Mutations in a minibinder against a BspA family leucine-rich repeat surface protein

The binder covered a surface formed mostly by loops on its target, a BspA family leucine-rich repeat surface protein from Bacteroidales. Exposed aromatic and aliphatic side chains lay there among acidic and basic ones.

Target sequence: MEIPDKTDMGYMCSHANLCDMETLDISSLDTSEVIRMSYMFGFCEKLTSIDLSRLDTSKAESMRGMFIDCHALTALDLSAFDTSNVEDMSEMFLRCNGLTSLDLSNFDTSKVESMFGMFADCSELVTLNISSFDASNADVGKMFYGCRSLKTVIMKNCSDETVEKIKAELPEGVEIIL

Starting binder sequence (69 residues): GPVSILSKTIKYKVGFAKKEGVSPELVKEAEKFVEESKELIKKDPEADDSEELIKQAEEMIERLREALR

In the starting design, binder helix 1 ran from target Tyr11 and His15, past Phe43, Leu94 and Arg95, to Lys142 and Tyr145. Helix 4 met target Tyr11 and Phe116, and helix 3 reached target His15. All structures and outcomes were computed rather than measured, so the effects on binding, however reasonable, remain predictions. Each round mutated the best design so far and was compared with it.

1. I5F was predicted to be neutral and was not retained. Binder Ile5, in helix 1, had rested against target Tyr11, Ser14 and Phe43. The phenylalanine exchanged Tyr11 for Cys19, while binder Gly1, Lys8 and Lys19 lost contacts with target Ser14, Phe43 and Tyr145, respectively. The larger ring apparently redistributed the packing without net benefit.

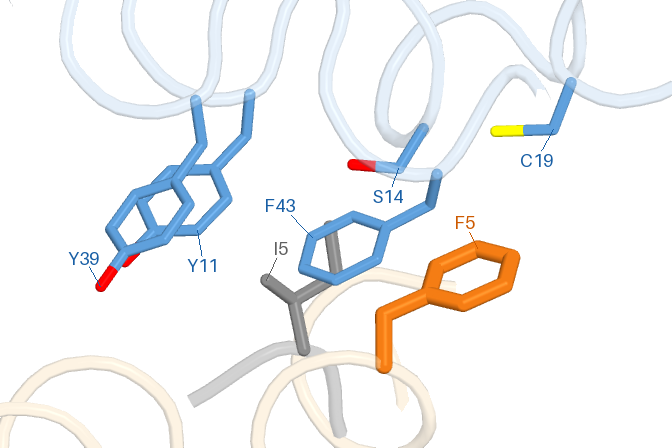
Binder mutation I5F, with the old side chain gray, the new one orange, and target Tyr11, Ser14, Cys19 and Phe43 blue. Each close-up shows one of several predicted models, with close polar atoms joined by dashes; the description keeps to bonds found in a majority of the models.

2. K8Q+E20Y ranked worse and was discarded. In helix 1, binder Lys8 had lain against target Phe43, and binder Glu20 had formed a salt bridge with target Lys142. The variant could not be placed reliably on the target. Removing the charge pair may have mattered, but the mutations were not tested separately.

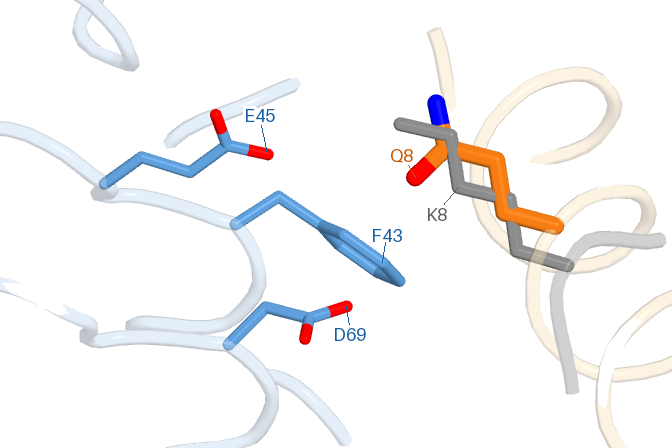
K8Q with target Phe43, Glu45 and Asp69.

3. Y12R made the design less likely to bind, by the model. Binder Tyr12, midway along helix 1, had packed against target Leu94 and Arg95 and hydrogen-bonded to Asp121. No dependable arrangement emerged for the arginine variant, although a positive charge beside target Arg95 was a plausible liability.

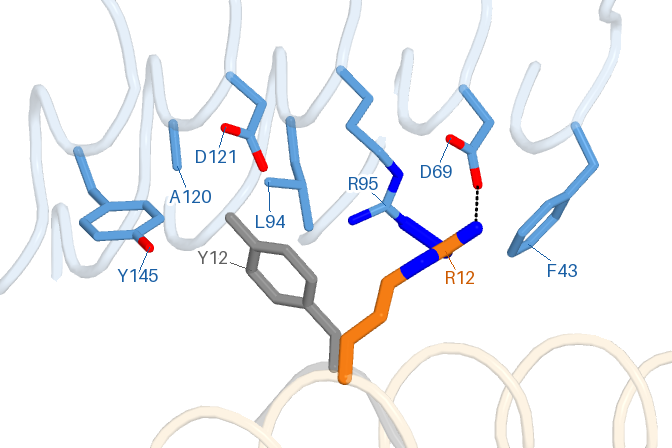
Y12R with target Leu94, Arg95, Asp121 and Tyr145.

4. Y12S was predicted to be deleterious, so tyrosine stayed. The binder's placement was again uncertain. Serine retained a hydroxyl group, but was probably too short to reach target Asp121 or to cover Leu94 and Arg95.

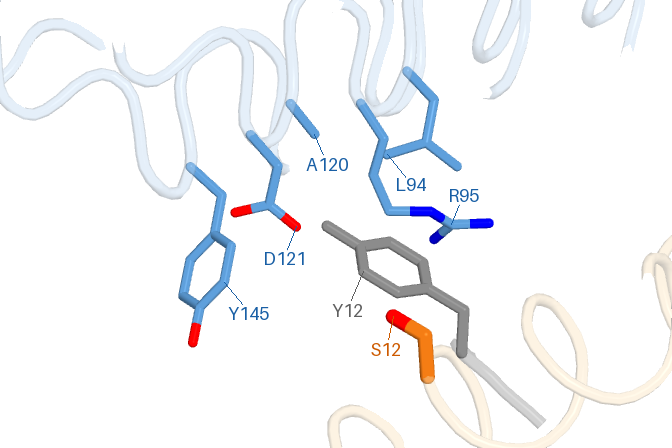
Y12S with target Leu94, Arg95 and Asp121.

5. With F16M the modelled interface improved, and the variant became the best design so far. Binder Met16, in helix 1, lay against target Lys142 and Tyr145 as the phenylalanine had, while binder Lys19 lost its hydrogen bond to Tyr145. These contacts did not explain the gain; a flexible side chain may simply have fitted better than a rigid ring.

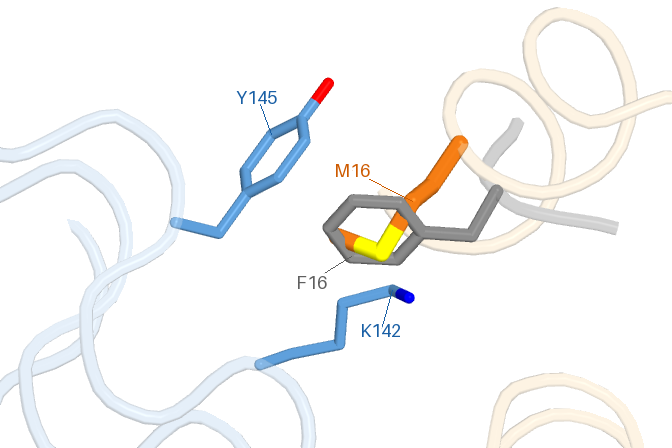
F16M with target Lys142 and Tyr145.

6. E58L+I61M ranked about the same and was not carried forward. In helix 4, binder Glu58 had hydrogen-bonded to target Tyr11, whereas leucine only grazed target Arg64. Binder Met61 brushed target Tyr39 and Arg64, as isoleucine had, and also Glu91. Neither nonpolar replacement achieved close packing, and the lost hydrogen bond carried no evident cost in this combination.

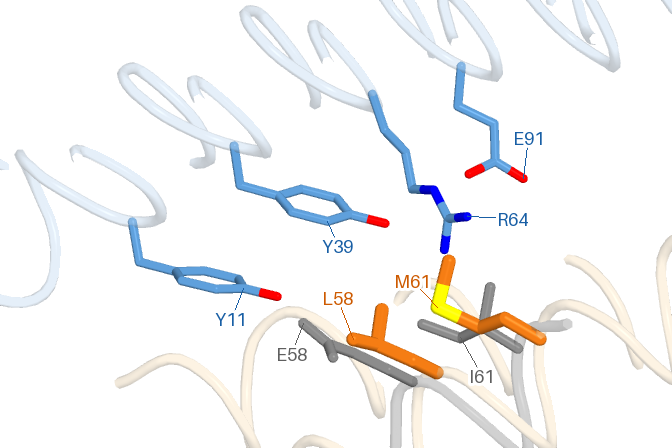
E58L+I61M with target Tyr11, Tyr39, Arg64 and Glu91.

7. T9M+M16D was far inferior by the score and was dropped. In helix 1, binder Thr9 had contacted target Ile68, and binder Met16 had covered target Lys142 and Tyr145. The variant yielded no trustworthy complex. Methionine may have crowded position 9, and aspartate, short and unfavorable in helices, may have undone the packing at position 16; their shares remained unresolved.

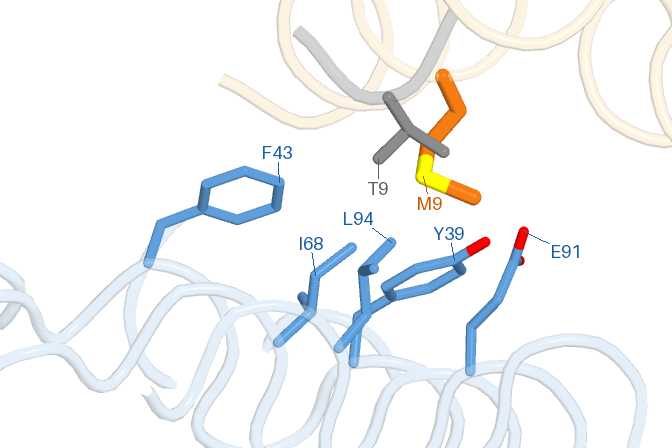
T9M with target Tyr39, Phe43, Ile68 and Leu94.

8. K19W ranked worse, and lysine was kept. Binder Lys19, near the end of helix 1, had made only glancing contact with target Tyr145. Tryptophan could in principle stack with a tyrosine, but the predicted complex was too uncertain to show this or to explain the decline.

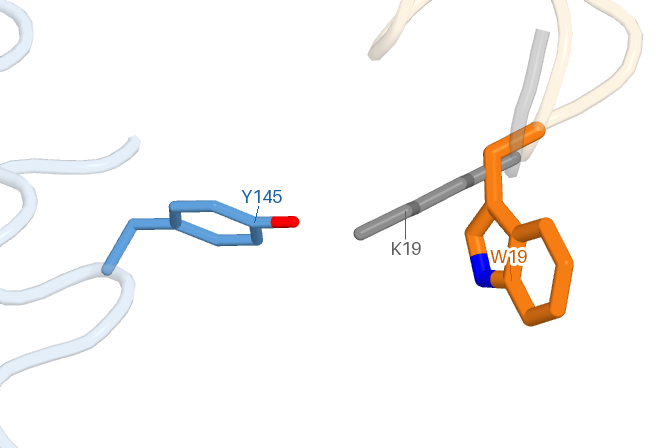
K19W with target Tyr145.

9. I5G+R65E was far superior by the score, and both mutations were carried forward. Binder Ile5 had packed against target Ser14 and Phe43, whereas glycine scarcely reached Phe43. In helix 4, binder Arg65 had paired with target Asp139; glutamate formed a salt bridge with target Arg64 instead and preserved the packing on Phe116, despite lying near the like-charged Glu91. Binder Pro2 and Glu58 gained packing on target Ser14 and Tyr11, respectively, while binder Gly1 lost its backbone hydrogen bond to Ser14 and binder Lys8 left Phe43. Closer seating of helix 1 and the new charge pair could each have contributed.

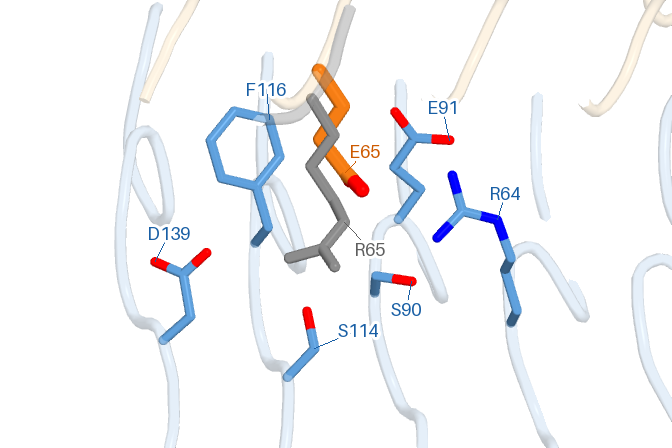
R65E with target Arg64, Glu91, Phe116 and Asp139.

10. K13F was predicted to be beneficial and joined the best design so far. Binder Lys13, in helix 1, had formed a salt bridge with target Glu91. The phenylalanine instead packed against Glu91, Leu94 and Phe116, although binder Tyr12 lost contact with target Tyr145. Covering this partly nonpolar patch was probably worth more than the ion pair.

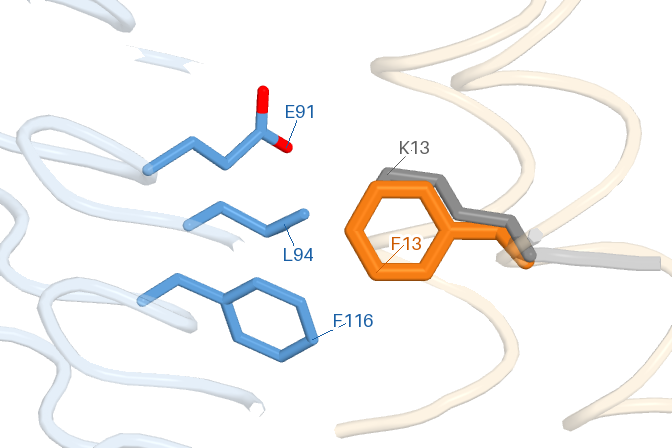
K13F with target Glu91, Leu94 and Phe116.

11. With M16E the modelled interface deteriorated, so methionine remained. The glutamate touched and hydrogen-bonded to target Tyr145, but lost methionine's packing on target Lys142 and made no salt bridge with it. Binder Phe13 also separated from target Leu94. Despite the nearby lysine, this position appeared to suit nonpolar packing better than a negative charge.

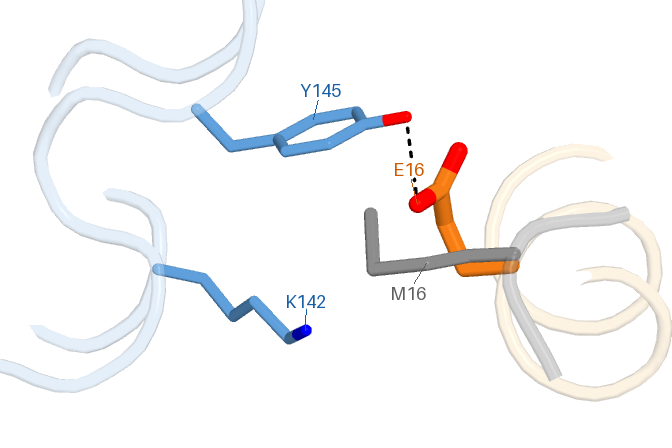
M16E with target Lys142 and Tyr145.

12. P2S+Y12H ranked far worse and was rejected. Binder Pro2, at the start of helix 1, had rested on target Tyr11, Ser14 and His15; serine kept Tyr11 and hydrogen-bonded to Ser14 but gave up His15. Binder His12 lay against target Leu94 and Tyr145, without tyrosine's contacts to Arg95 and Asp121. Binder Thr9 and Phe13 lost packing on target Ile68 and Leu94, respectively, and binder Asp49 lost its hydrogen bond to target His15. The spread of losses suggested a displaced helix 1, attributable to either mutation or both.

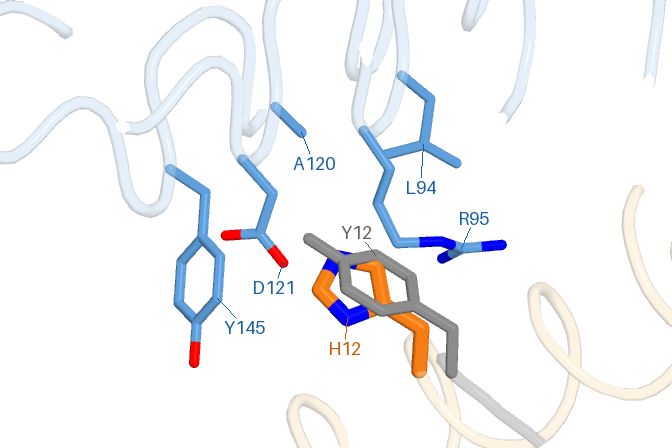
Y12H with target Leu94, Arg95, Asp121 and Tyr145.

13. G1Q+G5F was less likely to bind, by the model, and was set aside. The binder's terminal Gly1 had skimmed target Ser14, whereas glutamine hydrogen-bonded to target Asn17. Binder Phe5 packed against target Ser14, Cys19 and Phe43, but binder Asp49 no longer packed on target His15. The added bulk may have held this end of the binder away, though the glutamine's part was unknown.

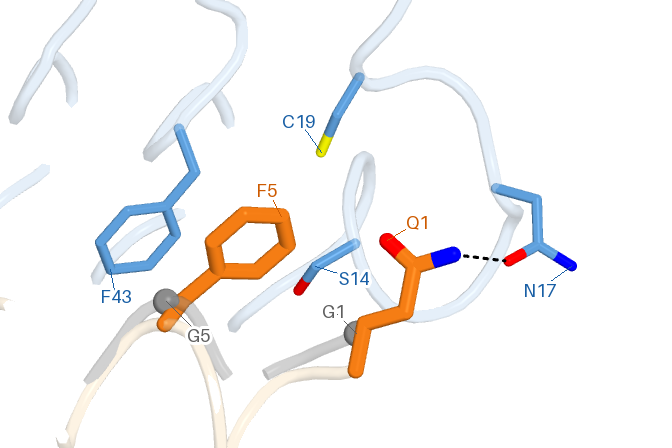
G1Q+G5F with target Ser14, Asn17, Cys19 and Phe43.

14. G5W was inferior by the score, and glycine was retained. The tryptophan settled against target Cys19 and Phe43, but binder Pro2 and Asp49 both lost their packing on target His15. This single mutation supported the inference that a large side chain at position 5 made its own contacts at the expense of others nearby.

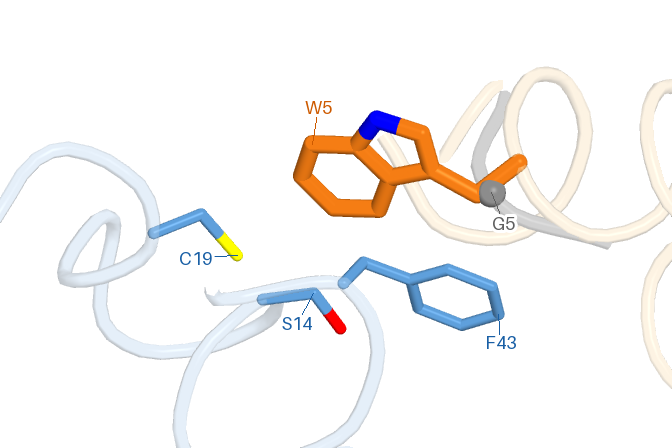
G5W with target Ser14, Cys19 and Phe43.

15. I61G+L68Q was predicted to be strongly deleterious and was not kept. In helix 4, binder Ile61 had lightly touched target Tyr39, Arg64 and Glu91, while glycine made no consistent contact. Binder residue 68 stayed at the fringe of target Phe116 and Lys142, and binder Tyr12 regained packing on target Tyr145. Such small changes did not account for the large decline. Losing nonpolar side chains and placing glycine in helix 4 may have destabilized the binder itself.

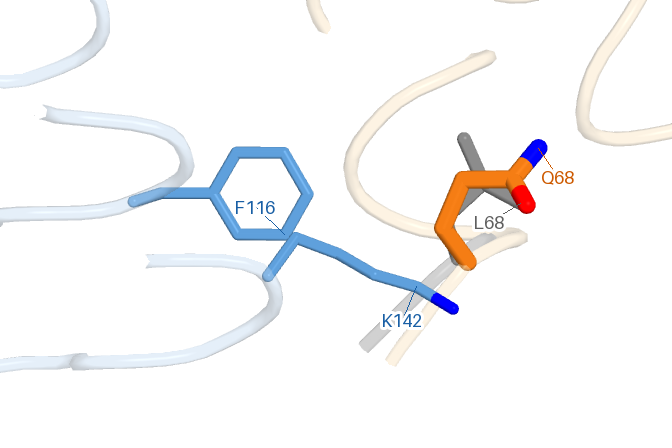
L68Q with target Phe116 and Lys142.

16. Y12Q+E20D left the ranking essentially unchanged and was not adopted. Binder Gln12 gave up tyrosine's packing but hydrogen-bonded to target Arg95 and Asp121, and binder Asp20 preserved the salt bridge with target Lys142. Binder Lys8 gained a salt bridge with target Asp69, and binder Thr9 exchanged target Ile68 for packing on Leu94 and a hydrogen bond to Arg95. Binder Pro2 and Phe13 lost contact with target His15 and Leu94, respectively. The new polar interactions seemed to offset the lost packing.

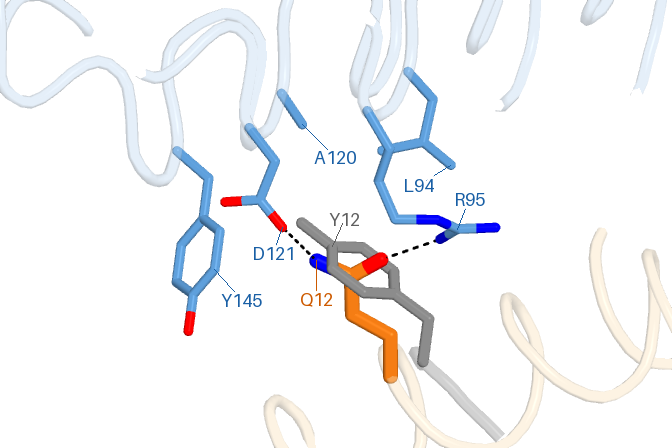
Y12Q with target Leu94, Arg95 and Asp121.

The best design overall came from round 10 and carried I5G+K13F+F16M+R65E. It ranked far better than the starting design, and its interface was predicted with confidence.

Final binder sequence: GPVSGLSKTIKYFVGMAKKEGVSPELVKEAEKFVEESKELIKKDPEADDSEELIKQAEEMIERLEEALR

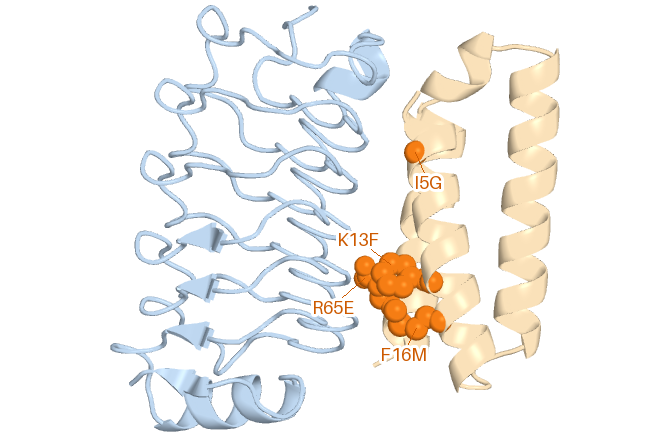
The final complex, with the target pale blue, the binder pale orange, and side chains that differ from the start as orange spheres.

Taken together, the predictions favored an interface carried mainly by binder helix 1. They preferred an aromatic ring to lysine at position 13, over target Glu91, Leu94 and Phe116, and a flexible nonpolar methionine at position 16, against target Lys142 and Tyr145. Position 12 appeared to need an uncharged side chain long enough to contact target Arg95 and hydrogen-bond to Asp121: tyrosine served, as did glutamine alongside E20D. The best-ranked designs also kept binder Pro2 against target Tyr11, glycine at position 5 near target Phe43, and an acid at position 20 opposite target Lys142.

In helix 4, the favored design paired binder Glu65 with target Arg64, a change assessed only together with I5G, and retained binder Ile61 and Leu68 despite their slight contact with the target. The predictions disfavored bulk in place of binder Gly5, arginine or serine at position 12, an acid at position 16 and tryptophan at position 19, and most strongly the combinations T9M+M16D, P2S+Y12H and I61G+L68Q.